Student: What is the target, and where does the binder sit on it?

Tutor: It is the biotin carboxyl carrier protein subunit of acetyl-CoA carboxylase, from an unclassified Bacteroidota organism. The site spans strands and neighbouring loops, which an 81-residue minibinder covers with two helices. Every effect on binding described here, like every structure, comes from a prediction model, not an experiment.

Student: The target sequence is: MEENNDSPAFKTLIIDNIKYKTTFTKKYNSRKMYEPVDFNKVFSFIPGTIVKVNVKQGAKVKQGTKLLELEAMKMVNIITAPVDGIVSKINVKTGDMVAKNFLLVEMN

The starting binder is: SDFLYDLLRYLQIKFNAAKHVHDQVEEFFRKAIEMTGGNLSPDLRRDYEDTIAELEQLLRELQEAIDEVERMIAEEERRNQ

The predicted pose of the binder on its target:
Amino acid sequence: MEENNDSPAFKTLIIDNIKYKTTFTKKYNSRKMYEPVDFNKVFSFIPGTIVKVNVKQGAKVKQGTKLLELEAMKMVNIITAPVDGIVSKINVKTGDMVAKNFLLVEMN
Amino acid sequence: SDFLYDLLRYLQIKFNAAKHVHDQVEEFFRKAIEMTGGNLSPDLRRDYEDTIAELEQLLRELQEAIDEVERMIAEEERRNQ
């Protein structure tokens, strides 16, 4: 999560502009502002090896469309599109070993 | 207002995406436990668990925001009557 830009401030500012606030204080009040998670960026949730890439750049996809297969401990995890969109960049190929939270696919 | 309805739609889209990813990761975690007979490595187990916990927190926050925007819409509608 990128925490240094307008993403969390953006959600807070929109709510504040309609006179609603999120109180943010340390320790007991590290209430997390609604940070905009960018579901057009698809990250690995575990480390593993890419065993299949099921889409090409430019592909139009819907939520649930299989994007790639990631193997950990001989178990295949299918990574699907979280939203509708178009595949703009594929950052991996079959055989690549990736860490957790590696940016696998970008959509727009 | 159009702004509140646009914000509600934005939040609902984010909630649906988060829910989809959450359910998918949970399904693969259950399968991983089953296929290993409960012998999933501690590090891999933690990776699944942390991801699920992060998504569950995100879903709670999005629901709270949706509820708040719905209250604001209802208040606006009362004032316009």

Call the best design so far the parent. Is the binder edit V21A favourable or unfavourable for binding?

Tutor: Strongly unfavourable, by prediction. Val21, on helix 1, rests against the target's Phe39 and Pro82, whereas alanine makes no lasting contact. It is probably too short to reach those two nonpolar rings.

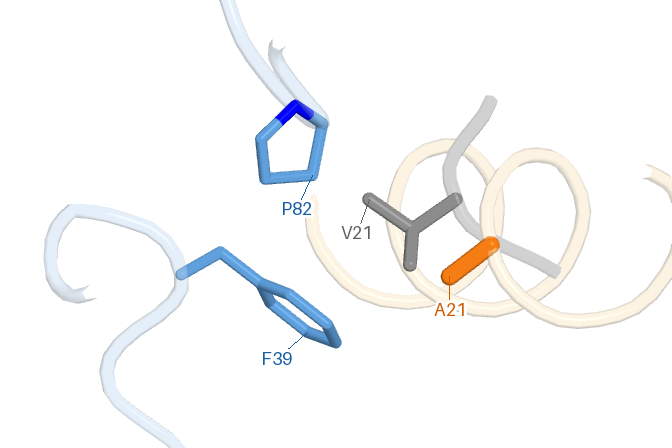
V21A beside target Phe39 and Pro82, with the old side chain gray, the new one orange and target residues blue. Throughout, dashed lines are the polar contacts of just the one model drawn; the discussion ignores those that don't recur across predictions.

Student: Does H20Q/E61K make this a weaker binder?

Tutor: Yes, it is predicted to be much weaker. In the parent, His20 on helix 1 lies against target Gln63 and hydrogen-bonds to Thr80, while Glu61 on helix 2 touches target Tyr34. The mutant cannot be placed reliably, and either edit, or both, could be responsible.

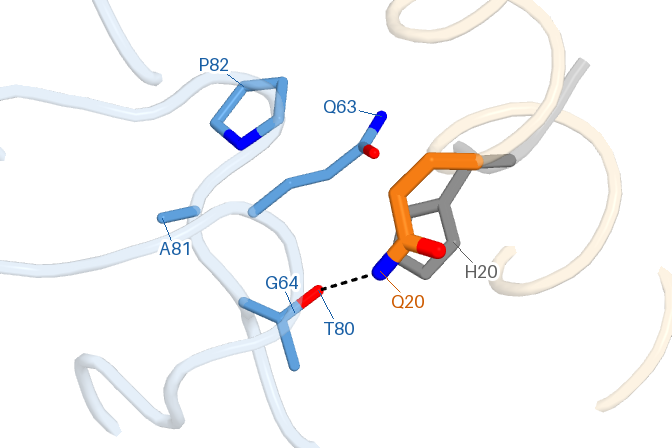
H20Q with target Gln63, Thr80 and Pro82.

Student: Does the A18L mutant hold onto the target as well as before?

Tutor: No, its modelled hold is far poorer. Ala18 on helix 1 sits against target Phe39, and with leucine no dependable binding arrangement emerges. This suggests there is little room for a larger side chain.

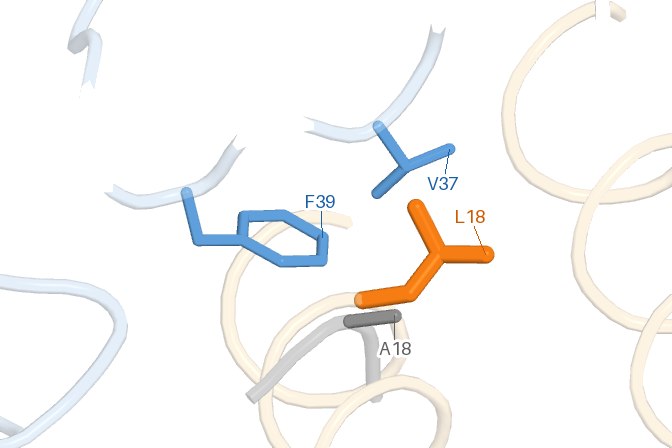
A18L with target Val37 and Phe39.

Student: Is F3T/V25F a worse binder than the parent?

Tutor: Yes, much worse in the prediction. Both edits are on helix 1. Val25 meets target Phe45, but phenylalanine meets target Ile46, Met73, Met75 and Asn77, with the binder docked differently. Binder Phe3 has no stable contact, and Thr3 only grazes target Thr23 and Met33. Extra bulk at 25 may force the move, though neither edit is tested alone.

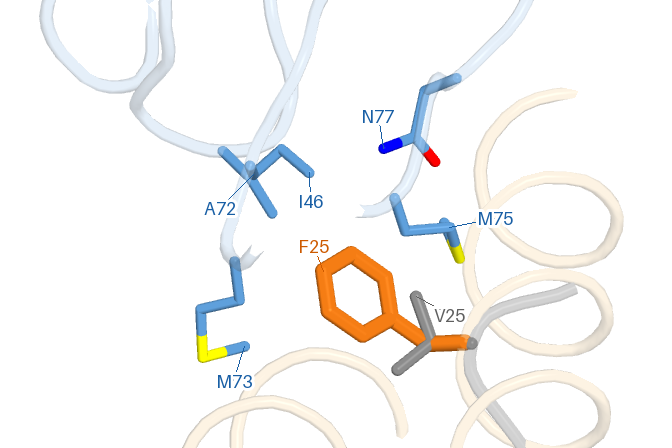
V25F with target Ile46, Met73, Met75 and Asn77, the old binder laid onto the new pose.

Student: After H20Y, does binding go down?

Tutor: Yes, predicted binding falls. Tyrosine touches target Gln63 and Gly64 but lacks histidine's hydrogen bond to Thr80. The binder shifts, its Asn16 loses a backbone hydrogen bond to target Gln63, and its Gln24 lets go of target Thr80. Histidine's smaller ring seems to fit this polar spot better.

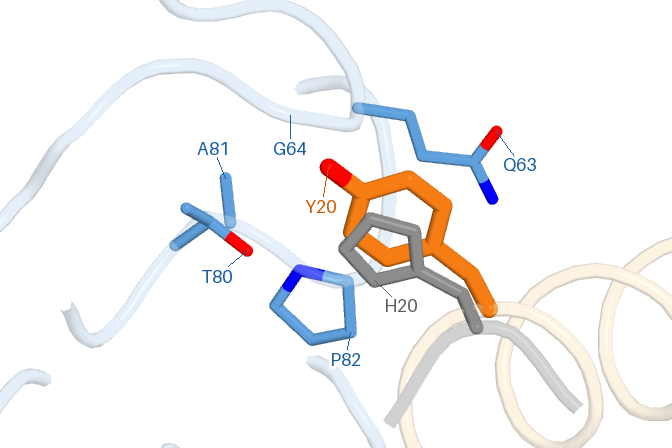
H20Y with target Gln63, Gly64 and Thr80.

Student: Is D47Y/Y48M worth making?

Tutor: Probably not; binding is expected to fall sharply. On helix 2, Asp47 forms a salt bridge with target Lys100, while Tyr48 covers target Phe45 and Ile46 and hydrogen-bonds to Asn77. The mutant docks differently, with Tyr47 on target Met73 and Met48 just brushing target Met75. A charge pair and a hydrogen-bonding ring vanish together, so their effects cannot be separated.

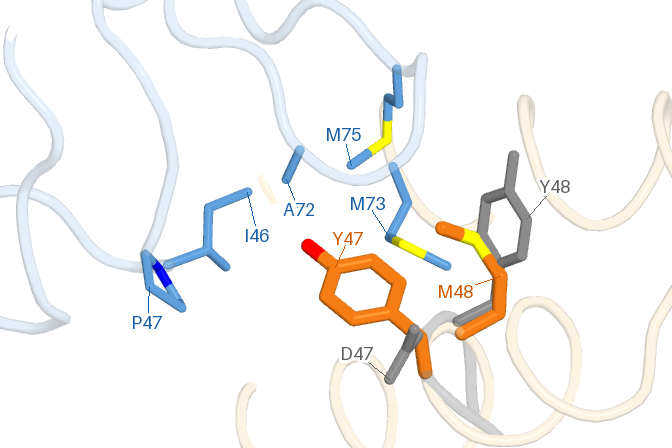
D47Y/Y48M with target Ile46, Met73 and Met75, the old binder superimposed on the new pose.

Student: Is T51W favourable or unfavourable?

Tutor: The prediction is very unfavourable. Thr51 on helix 2 touches target Phe45 and hydrogen-bonds to its backbone. With tryptophan, the binder has no trustworthy placement, perhaps because a bulky ring cannot stand in for a small hydroxyl-bearing side chain so near the backbone.

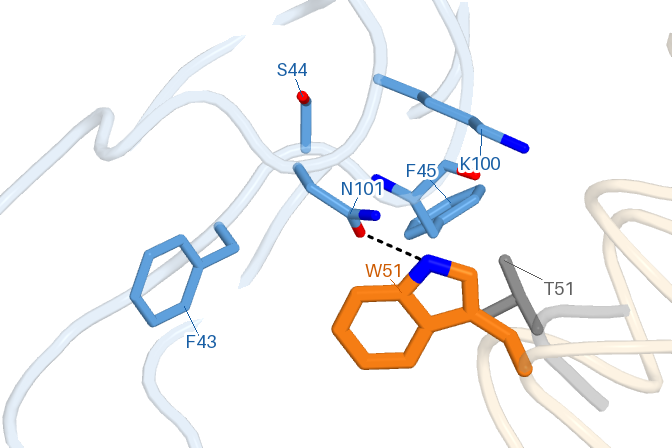
T51W with target Phe43, Ser44, Phe45 and Lys100.

Student: Does L62Q weaken the binder?

Tutor: No, computed binding is about unchanged, and the parent stays. Leu62 on helix 2 only skims target Tyr34, and glutamine skims target Phe39. The binder shifts and its Lys14 slips off Phe39, but so marginal a position appears to accept a polar side chain.

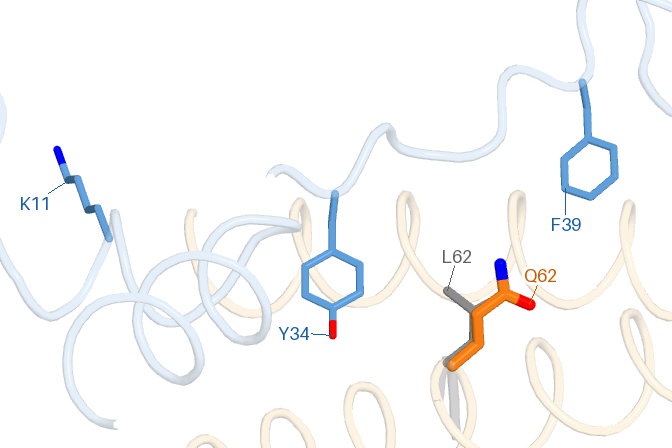
L62Q with target Lys11, Tyr34 and Phe39.

Student: Does the F28H mutant still hold on as well?

Tutor: Yes, about as well in the model, though the edit is not kept. Phe28 on helix 1 lies over target Asn77 and Ile78. Histidine retains only Asn77, and as the binder shifts, its Thr51 loses the hydrogen bond to target Phe45. Apparently position 28 need not be purely hydrophobic.

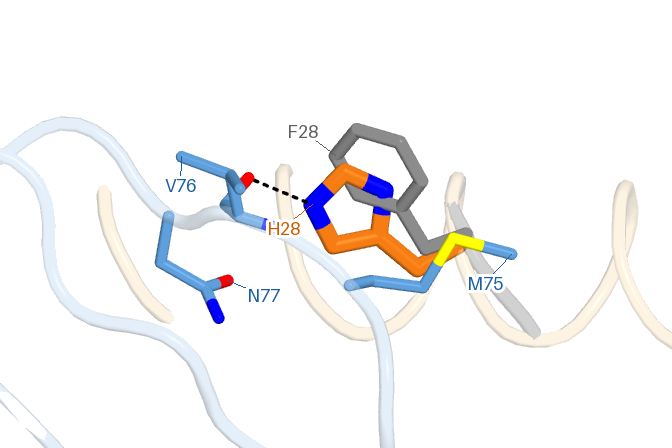
F28H with target Met75, Val76 and Asn77, the old binder overlaid on the new pose.

Student: Is L44Y/E75S worse than the parent?

Tutor: Yes, it is predicted to bind worse. Leu44 on helix 2 nestles among target Ile46, Ala72 and Met73; tyrosine keeps these and adds Pro47. Binder position 75, on the same helix, has no consistent contact either way. The binder shifts and gains packing through its Phe28 and Leu40, but loses Thr51's hydrogen bond. More contacts need not mean a better fit, although neither edit can be blamed individually.

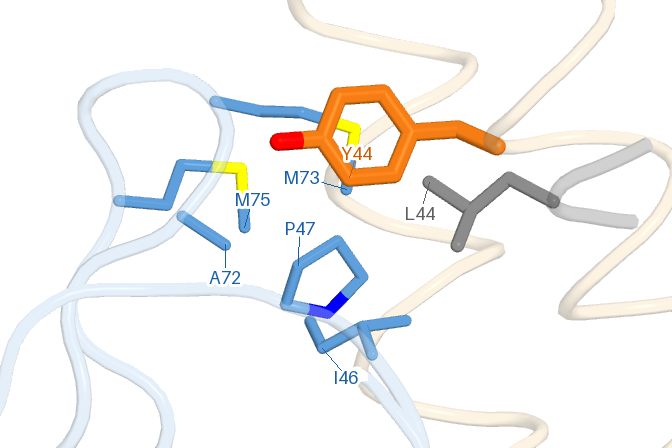
L44Y with target Ile46, Pro47, Ala72 and Met73.

Student: Does binding drop after F28I?

Tutor: Yes, the computed drop is large. The parent's ring contacts target Asn77 and Ile78, while the isoleucine mutant finds no convincing placement. Since histidine is tolerated here, the trouble may be isoleucine's branching next to the backbone.

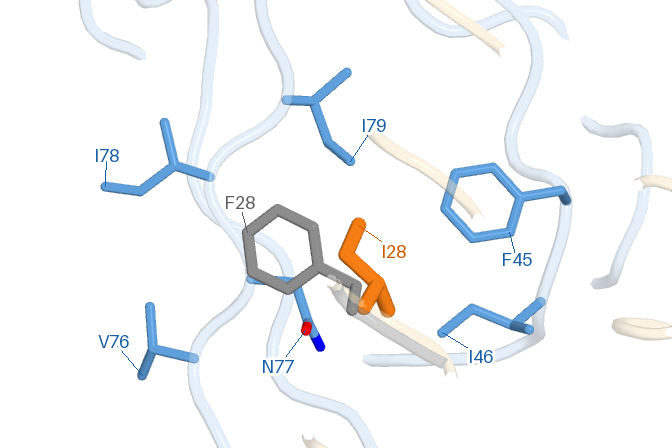
F28I with target Phe45, Asn77 and Ile78.

Student: What about H20L/Y48V? Is it worth it?

Tutor: Probably not; a steep loss of binding is predicted. The binder sits differently, with Leu20 hardly reaching target Thr80, and Val48 meeting target Met73 instead of Phe45 and Ile46. Neither new side chain can make the original hydrogen bonds, to target Thr80 and Asn77 respectively, so both edits may contribute.

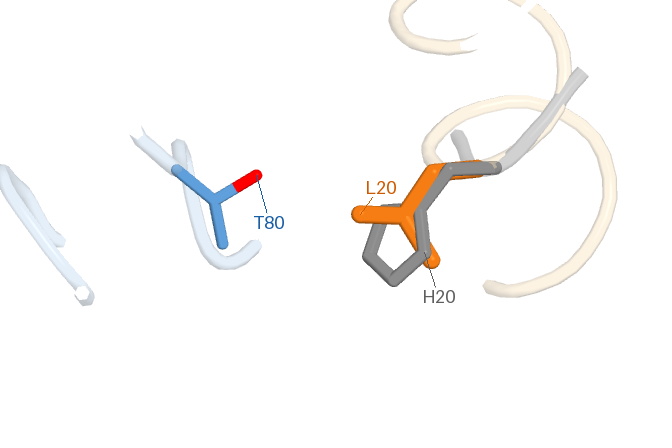
H20L with target Thr80, the old binder laid onto the new pose.

Student: Is D47N favourable or unfavourable?

Tutor: Highly unfavourable in the model. Asparagine still touches target Lys100, but the salt bridge disappears and the binder shifts. Because asparagine is nearly the same size as aspartate, the negative charge is the likely missing ingredient.

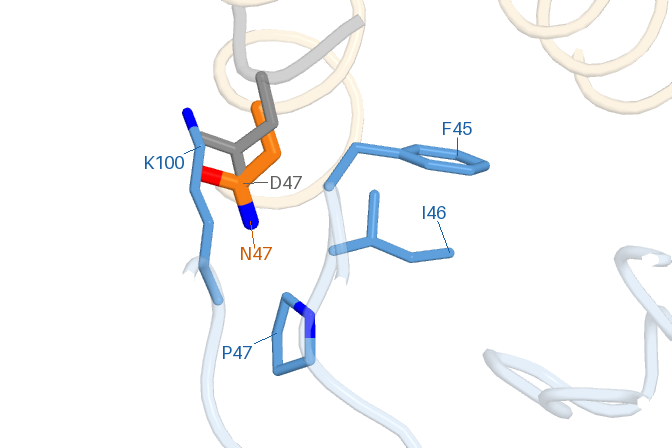
D47N with target Ile46, Pro47 and Lys100.

Student: Does D50A make the binder weaker?

Tutor: Yes, far weaker by prediction. Asp50 on helix 2 only grazes target Lys100, and alanine has no stable contact. The binder shifts: its Phe28 trades target Ile78 for Phe45 and Ile46, and its Val21 leaves target Pro82. Negative charge near Lys100 may help, but Asp50's faint contact does not explain so large a loss.

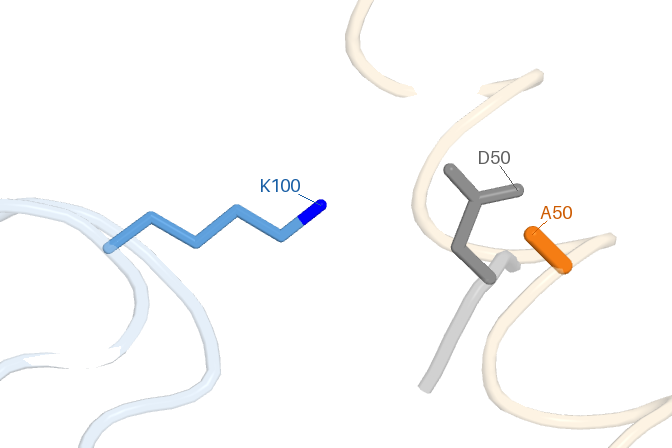
D50A with target Lys100.

Student: Does Q24M/E61V hold on as well as the parent?

Tutor: Yes, and it is predicted to hold better, so it becomes the parent. Gln24 on helix 1 hydrogen-bonds to target Thr80 and the backbone of Ile78. With a shift of the binder, methionine instead lies against target Phe45, Ile79 and Thr80. Val61 gives up glutamate's contact with target Tyr34. A flexible nonpolar chain at 24 plausibly repays the lost hydrogen bonds, but the gain belongs to the pair.

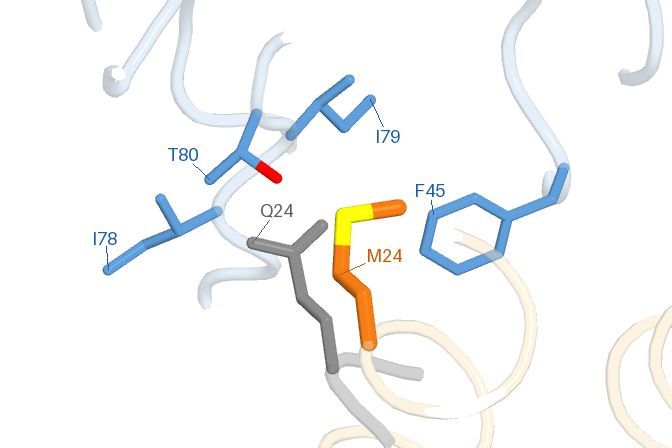
Q24M with target Phe45, Ile78, Ile79 and Thr80.

Student: Is L4A/E54I worse than this new parent?

Tutor: Yes, modelled binding is much worse. Neither position 4 on helix 1 nor 54 on helix 2 steadily touches the target, before or after. Yet the binder shifts, and its Val21, Met24 and Phe28 lose target Pro82, Phe45 and Ile78 respectively, with Phe28 finding other partners. Direct contacts at the edited positions offer no explanation.

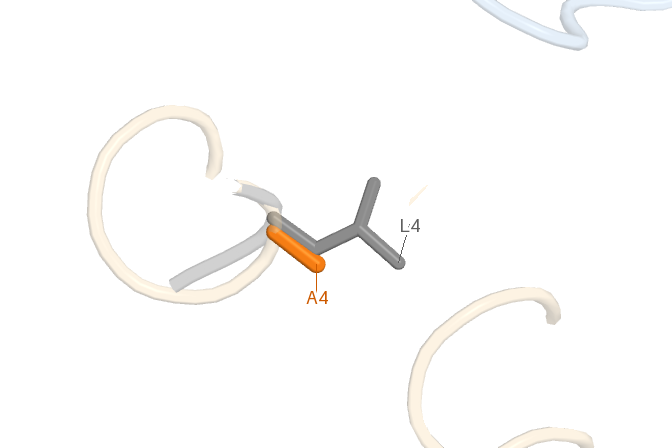
L4A, with the old binder overlaid on the new pose and no target residue near enough to draw.

Student: After F28N, does binding go down?

Tutor: No, predicted binding goes up, and this mutant becomes the parent. Phenylalanine simply leans on target Asn77 and Ile78. As the binder shifts, asparagine touches target Phe45 and Asn77 and hydrogen-bonds to the backbone of Ile78. An amide suits an exposed strand backbone, which may explain a gain that neither histidine nor isoleucine gives, although those appear in the earlier parent.

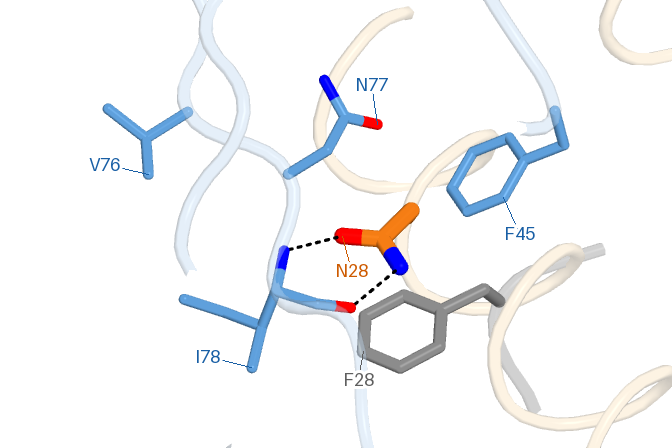
F28N with target Phe45, Val76, Asn77 and Ile78.

Student: Is L11Q worth adding?

Tutor: Not for binding; no real change is expected, and it is not kept. Leu11 on helix 1 has no persistent contact, and glutamine merely brushes target Ile14 and Ile15, so this position seems peripheral.

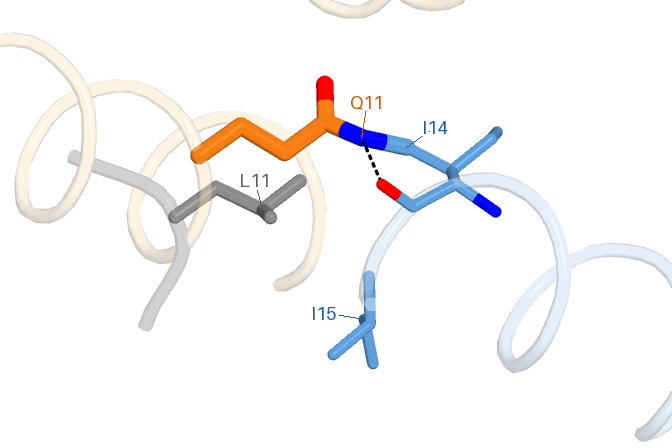
L11Q with target Ile14 and Ile15.

Student: Which design is best overall?

Tutor: The one carrying Q24M/F28N/E61V, which has a confidently modelled interface and is predicted to bind far better than the start. Its sequence is: SDFLYDLLRYLQIKFNAAKHVHDMVEENFRKAIEMTGGNLSPDLRRDYEDTIAELEQLLRVLQEAIDEVERMIAEEERRNQ

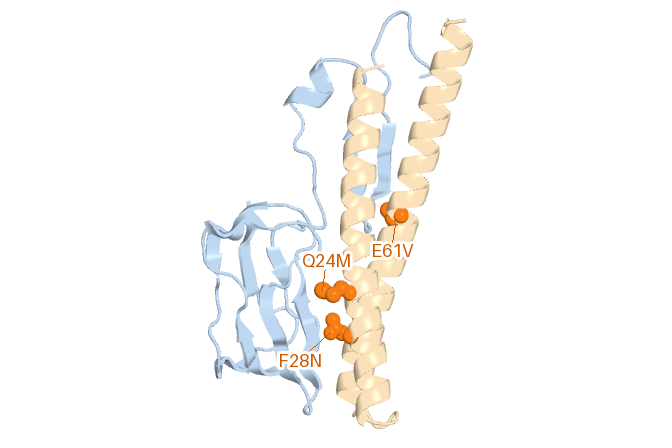
The whole final complex, with the target pale blue, the binder pale orange and side chains that differ from the start as orange spheres.

Student: So what does this target want from a binder?

Tutor: On helix 1, the predictions favour a small Ala18 against target Phe39, Val21 reaching target Phe39 and Pro82, and His20 hydrogen-bonding to target Thr80. Around target Phe45, they favour nonpolar Met24, as introduced alongside Val61, probably a compact Val25, and Asn28, which also bonds to the target's Ile78 backbone.

On helix 2, they favour negative charge near target Lys100, from Asp47 and perhaps Asp50, and a small Thr51 beside target Phe45. Paired edits also suggest keeping Leu44 in its hydrophobic patch and Tyr48 for both its ring and its hydrogen bond to target Asn77.

Binder positions 11 and 62 tolerate glutamine. The predictions argue against adding bulk at 18, 20 or 51, shrinking Val21, putting isoleucine at 28, or removing the charge at 47 or 50.